# Side-chain preferences of a minibinder against a YdhG-like domain

A loop tryptophan, offering both a broad aromatic face and a hydrogen-bond donor, is the most distinctive residue of the site considered here. The target is a YdhG-like domain-containing protein from a Clostridiales bacterium, and the binder is a 93-residue helical minibinder. Nothing here is measured experimentally: all structures and binding effects are computational predictions.

Target sequence: MEEKKKLETIDEYIAEYPAELQVKMQELREFIKKCAPEATERISWGMPTFYIQGNLVHFAMNKGYIGLYPGESGVSVFIDDLADYTTTKGSIHLPLNKSMPYDLIKRIVEYRVDENKKIAQERLEKKKNKKK

Starting binder: EEEDEEERERERLEEFFALLENLLERFKASGLEKIFLDILQEMLDEMRDSDDYHDFVSALYDLLENMLTEEELSKEGTEYMEEMKKAAEKILQ

Modelled complex:
Amino acid sequence: MEEKKKLETIDEYIAEYPAELQVKMQELREFIKKCAPEATERISWGMPTFYIQGNLVHFAMNKGYIGLYPGESGVSVFIDDLADYTTTKGSIHLPLNKSMPYDLIKRIVEYRVDENKKIAQERLEKKKNKKK
Amino acid sequence: EEEDEEERERERLEEFFALLENLLERFKASGLEKIFLDILQEMLDEMRDSDDYHDFVSALYDLLENMLTEEELSKEGTEYMEEMKKAAEKILQ
């Protein structure tokens, strides 16, 4: 299909790619679900997104790599472990010709889950204090 | 010195947003596919109210890379996307 359509689910996003890439994306998607079983799935910024009390992590298929976007802290906290990967302050490039660093991805995702829960709890505490 | 760096980052972000808004206006006039324009507009709207600039700018940078390599663009469109990419790089380094 030449026309692009608005994608509303991760299933729809993945379906737009060749079968080999679908397998890779489904593997990453299922792994993130295991790391963050309370997170919901959605599309944000036009790409697969996991959400738990805020955006948790996004990923997207690019030419030659999967981009992982775990928030600034998901990169900075783990920067020493990411020395073999191309990174920016907000991204990790996961090359398709290398094995996926699932142990590291697990640590990043779990850190971000804890961080989102802390931020949400802090907001709830502020609301209670304002009402008093 | 820290105040100067924070002000320089704020200035870079303002330049980036101005370029993004210009890009959206140019692409609306050029007839680029509506879905790309909707994605860019959604990203811009989310960024205005967000403190999380770096993964947003990183995701946009990767999108621009893909568009420059896989889309047939006018010379003007290519020049604006390359300019936007350079601005994103300054934010992301």

Initially, binder M43 and E46 (helix 2) and D55 and F56 (helix 3) surround that tryptophan, W45. Helix 3 also crosses the target's strands, where binder D62 hydrogen-bonds to target Y65, Y69 and H93. Each variant is built on, and compared with, the best design so far, called the working design. Mutations always refer to the binder.

## The tryptophan and the neighbouring strands

According to the structural model, M43K/E46R/D62Y decreases binding to the target. No reliable pose emerges, and the mutations are discarded. Positive charges replace the methionine and glutamate lying against target W45, while a bulky ring replaces the hydrogen-bonding carboxylate of binder D62. Any of these changes could be responsible.

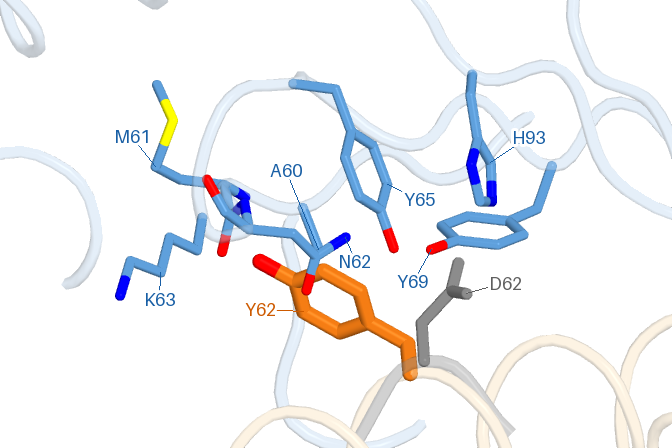
D62Y, laid onto the earlier pose near target Y65, Y69 and H93, with the old side chain gray, the new one orange and target residues blue. In every panel, a dashed line is a polar contact in that particular model; some don't hold up in repeat predictions, and the text doesn't count them.

When E33F/D52L/E71M is introduced, the predicted complex is weaker, and its geometry is uncertain. These acidic loop residues originally contribute little contact: binder E33 grazes target K4, binder D52 grazes target G71 and E72, and binder E71 has no lasting partner. Hydrophobic replacements may suit such polar margins poorly.

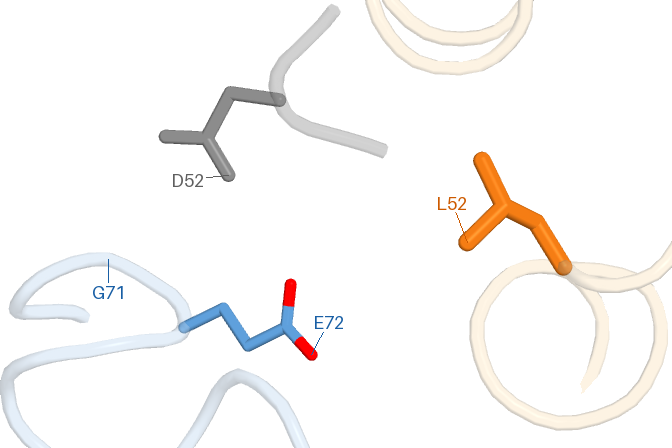
D52L, laid onto the earlier pose beside target G71 and E72.

For H54S/N66D/L92Y, computed binding deteriorates relative to the working design. Beforehand, binder H54 lies against target E72 and K89, binder N66 hydrogen-bonds to target N62, and binder L92, in helix 4, rests on target T88. Serine may be too short to preserve the histidine's packing, but the variant cannot be placed reliably and no mutation is isolated.

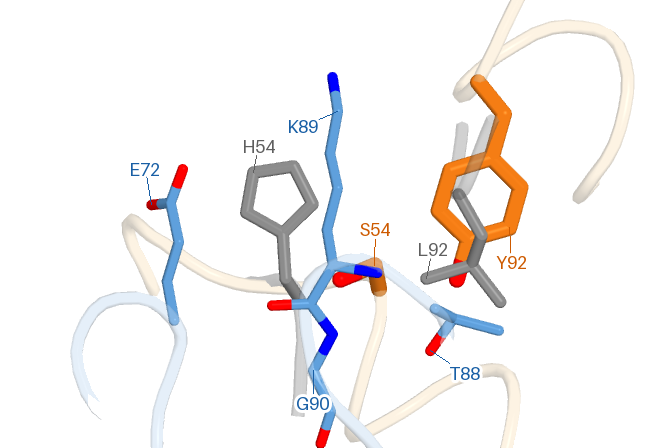
H54S and L92Y, laid onto the earlier pose near target E72, T88 and K89.

The model indicates that F56D/L92H/Q93E decreases binding, again without a dependable pose. A carboxylate replaces the ring contacting target W45, and histidine replaces the leucine on target T88, while the terminal glutamine only brushes target K89 to begin with. Lost nonpolar packing is a plausible cause.

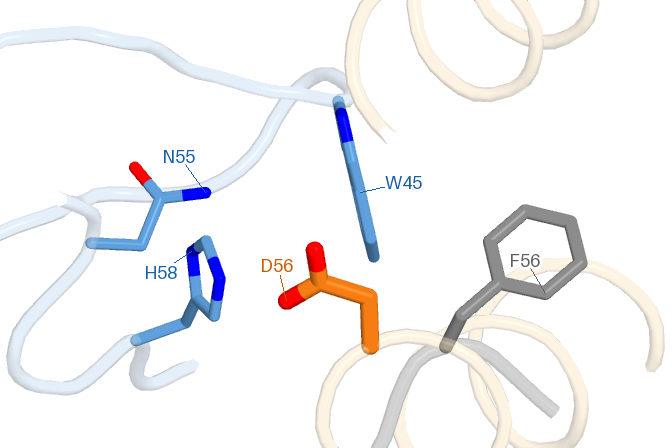
F56D with target W45, N55 and H58.

With M43L, the predicted complex is essentially no different, so the starting design is retained. Leucine lies against target W45 as methionine does, although binder D62 loses its packing with target Y65. Either aliphatic side chain appears adequate beside the indole.

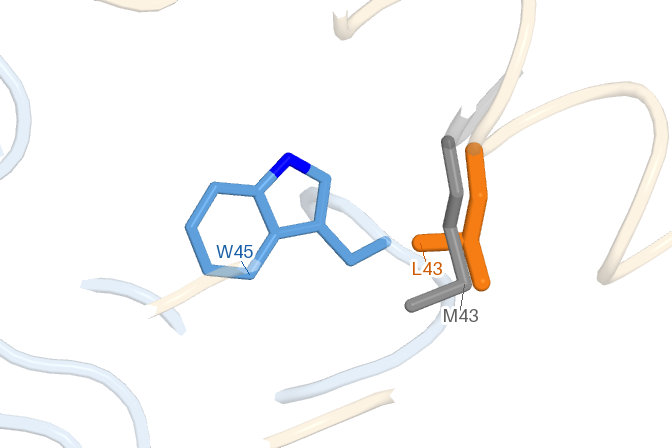
M43L beside target W45.

## Helix 3 and its flanks

For H54Y, predicted binding improves greatly, and this variant becomes the working design. Tyrosine keeps the packing against target E72 and K89 but gives up the hydrogen bond to E72. Elsewhere, binder A59 gains contact with target W45, and binder N66 loses its hydrogen bond to target N62. The larger ring may seat helix 3 more favorably, though the contacts do not fully explain so large a gain.

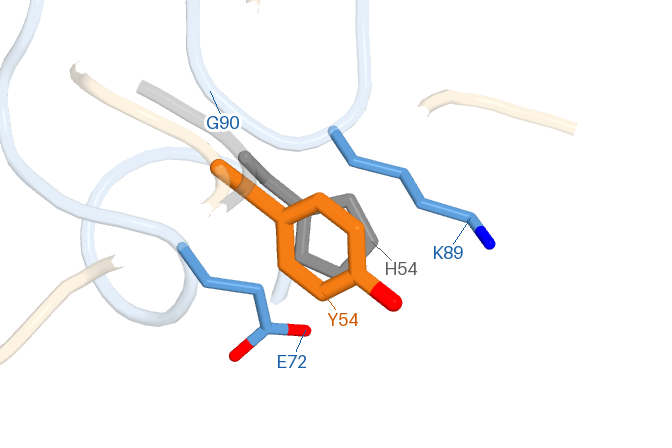
H54Y with target E72, K89 and G90.

According to the model, E42M/D62S/E70N sharply decreases binding and leaves no trustworthy pose. Binder E42 and E70 only skim target K6 and K63, respectively, whereas binder D62 sits against target Y65 and hydrogen-bonds to target Y69 and H93. A short, neutral serine could weaken that network, although the other mutations may also contribute.

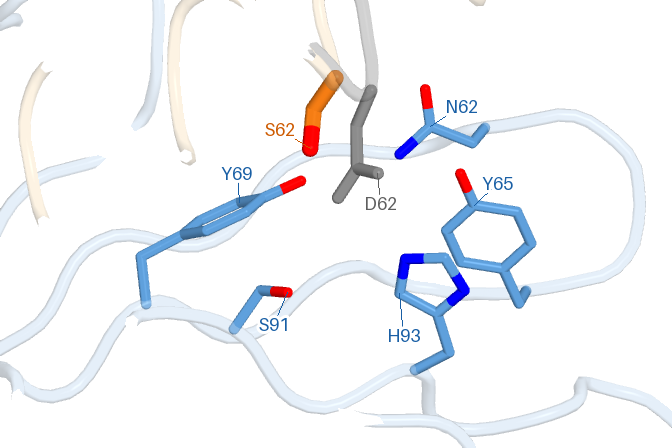
D62S, laid onto the earlier pose near target Y65, Y69 and H93.

When G31I/E33Q/D51Y is introduced into the binder's loops, the modelled complex is weaker. A glancing contact with target E3 passes from binder position 33 to 31, and tyrosine removes the salt bridge between binder D51 and target R123. Binder D52 also loses its hydrogen bond to the backbone of target E72. These losses may outweigh the restored bond between binder N66 and target N62, and replacing glycine may carry its own cost.

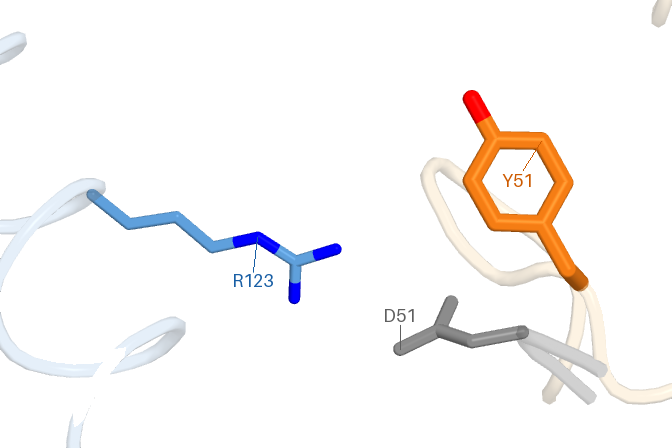
D51Y with target R123.

For E42W alone, computed binding deteriorates severely, and the binder has no well-defined placement. The original glutamate only grazes target K6, so lost contacts explain little. A large indole may simply not fit between helix 2 and the target's loops.

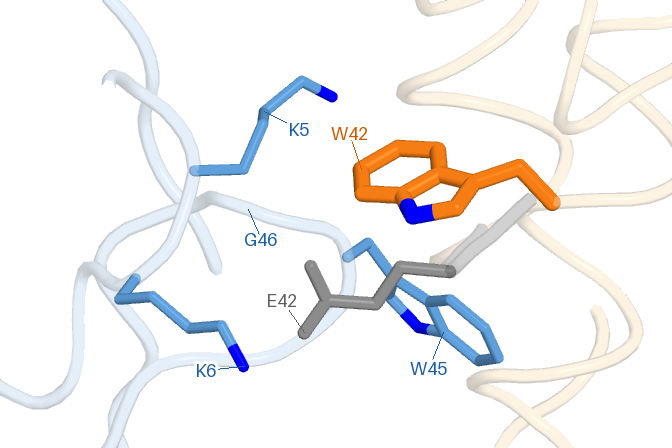
E42W among target K5, K6, W45 and G46.

In the model, F56I/S58A/T69Y greatly increases binding, and all three helix 3 mutations are carried forward. Isoleucine maintains contact with target W45. Alanine stays against target Y69, G90 and S91, despite shedding serine's hydrogen bonds to target T88 and the G90 backbone. The new binder Y69 reaches target K63, where threonine has no lasting contact. Binder E42 now lies against target W45 and hydrogen-bonds to its backbone, while binder N66 regains its bond to target N62. This suggests a better overall fit, which cannot be credited to any one mutation.

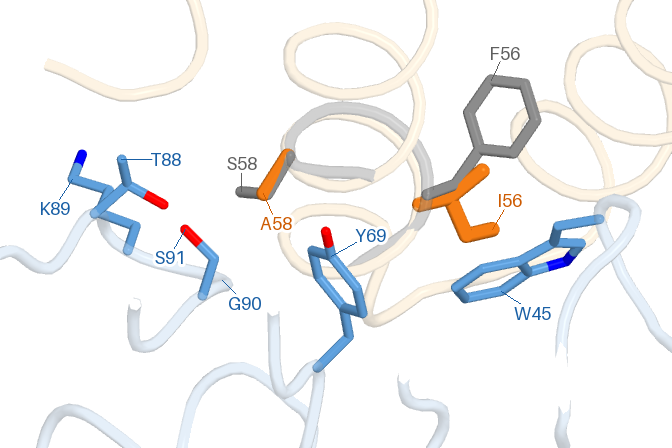
S58A and F56I with target W45, Y69, T88, G90 and S91.

When Y54Q/E70K/L92M is introduced, the predicted complex is about as tight, and the working design stands. Glutamine preserves the packing on target E72 and K89, methionine preserves that on target T88, and lysine just reaches target Y17. Binder A58 and D62 lose some packing. In this combination, position 54 apparently does not need an aromatic ring.

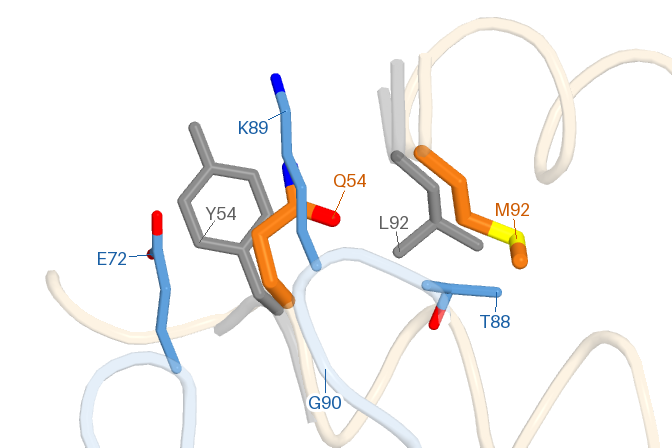
Y54Q and L92M with target E72, T88 and K89.

For E33D/M43Q/Y69D, predicted binding deteriorates sharply, with no credible pose. The mutations shorten the side chain against target K4, put a polar amide beside target W45, and remove the ring lying on target K63. Aspartate might seem a natural partner for that lysine, but any attraction appears insufficient to offset the combined changes.

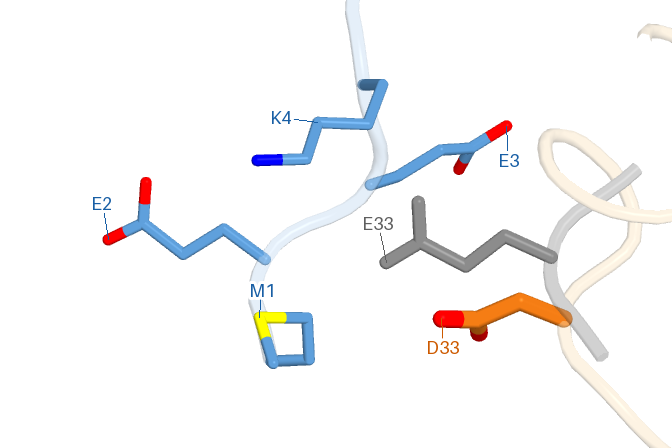
E33D, laid onto the earlier pose near target E2, E3 and K4.

According to the model, D55M leaves binding essentially unaffected, and it is not adopted. Methionine keeps contact with target W45, Y69 and G71 and adds target N55, H58 and P70, but loses contact with target G90 and the hydrogen bond to the G71 backbone. Broader packing may roughly compensate for the lost polar interaction.

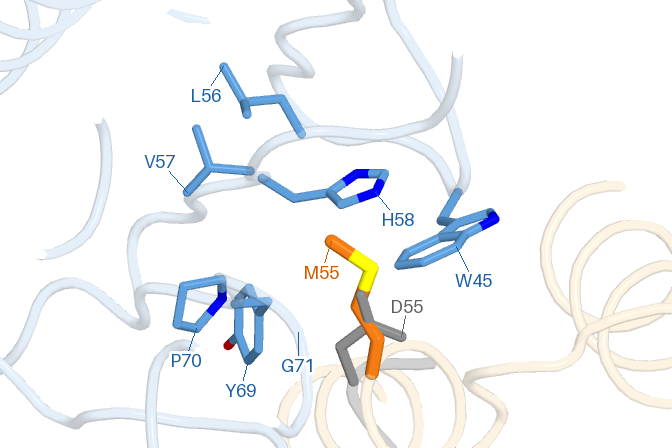
D55M with target W45, H58, Y69, P70 and G71.

## The amino-terminal lysines and the interface rim

With F16L/E33N/I35V, the predicted complex is tighter, and this variant becomes the working design. Binder N33 keeps the loop's contact with target K4, while binder V35, in helix 2, adds target K5 to the K4 and K6 contacts made by isoleucine. Position 16, in helix 1, has no persistent target contact before or after. A closer fit along the lysines is plausible, though the individual contributions are unresolved.

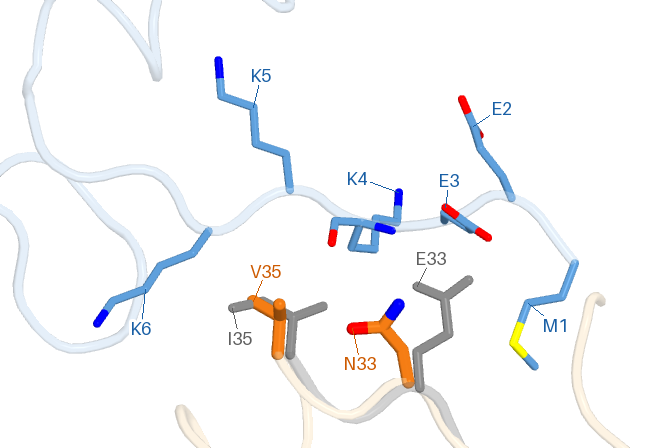
I35V and E33N with target K4, K5 and K6.

For G31K, computed binding deteriorates relative to the working design. Neither residue steadily touches the target, so contacts do not explain the result. Both variants that replace this glycine fare worse, which suggests that the loop benefits from its backbone freedom.

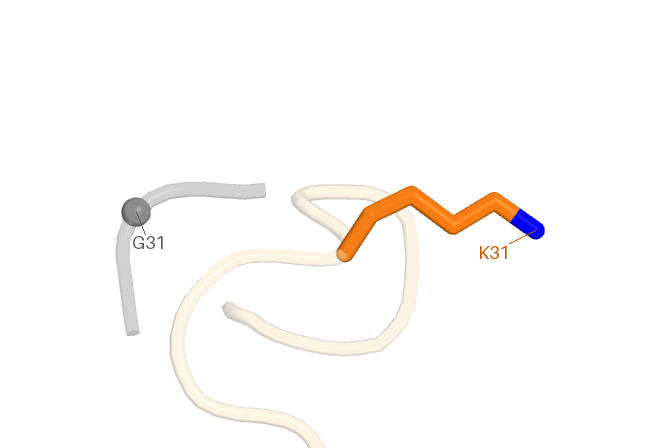
G31K, with the old binder laid onto the new pose and no target residue close enough to draw.

The model indicates that E42N/Y69F/E70I greatly decreases binding. The pose shifts: position 42 loses its packing on target S44 and W45 and its backbone hydrogen bond to the latter, while position 70 remains out of contact. Binder Y69 both packs against and hydrogen-bonds to target K63 in the working design, whereas phenylalanine does neither. The glutamate's reach and the tyrosine's hydroxyl may both help hold the binder in register.

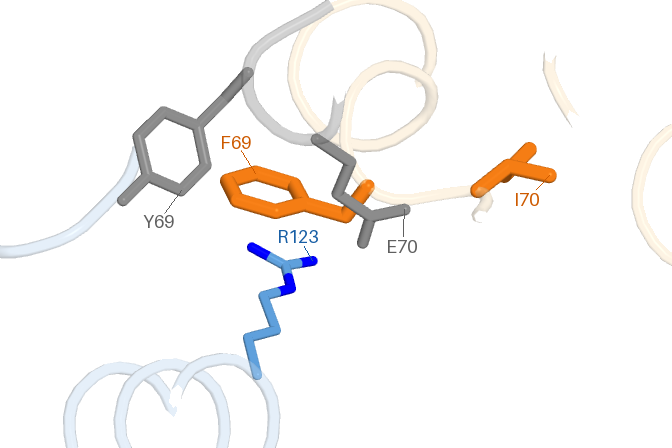
Y69F and E70I with target R123, the old binder laid onto the new pose.

## The assembled interface

The best design carries F16L/E33N/I35V/H54Y/F56I/S58A/T69Y. Its interface is modelled with confidence, and its predicted binding is far better than that of the starting design.

Final binder: EEEDEEERERERLEELFALLENLLERFKASGLNKVFLDILQEMLDEMRDSDDYYDIVAALYDLLENMLYEEELSKEGTEYMEEMKKAAEKILQ

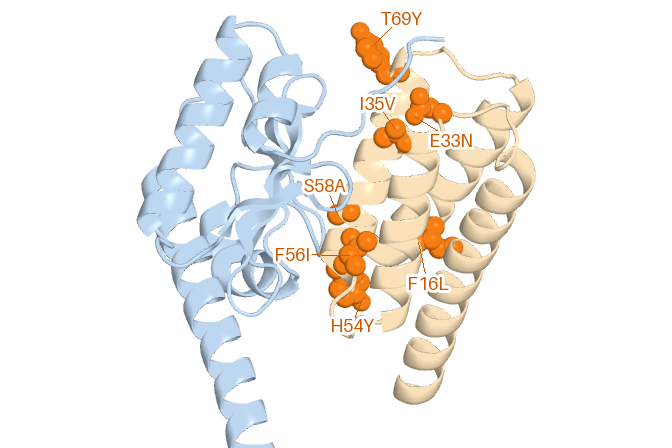
The whole final complex, with the target pale blue, the binder pale orange and the side chains that differ from the start as orange spheres.

The predictions favor enclosing target W45 with aliphatic side chains, here binder I39, M43, I56 and A59, supported by hydrogen bonds from binder E42 and E46. Leucine serves about as well at position 43, as does methionine in place of the nearby binder D55.

Along helix 3, they favor tyrosine at 54 against target E72 and K89, with glutamine tolerated in one combination. The preferred arrangement also has a small residue at 58 against target G90 and S91, aspartate at 62 bonding to target Y65 and Y69, asparagine at 66 for target N62, and tyrosine at 69 for target K63. At the edges, binder N33 and V35 meet the target's amino-terminal lysines, binder D52 bonds to the backbone of target E72, and binder L92 covers target T88.

The clearest choices to avoid in the binder are tryptophan at 42 and lysine in place of G31, each unfavorable by itself. Less directly, because the evidence comes from combined mutations, the predictions disfavor polar or charged residues at 43 and 56, and replacement of the hydrogen-bonding side chains of binder E42, D62 and Y69.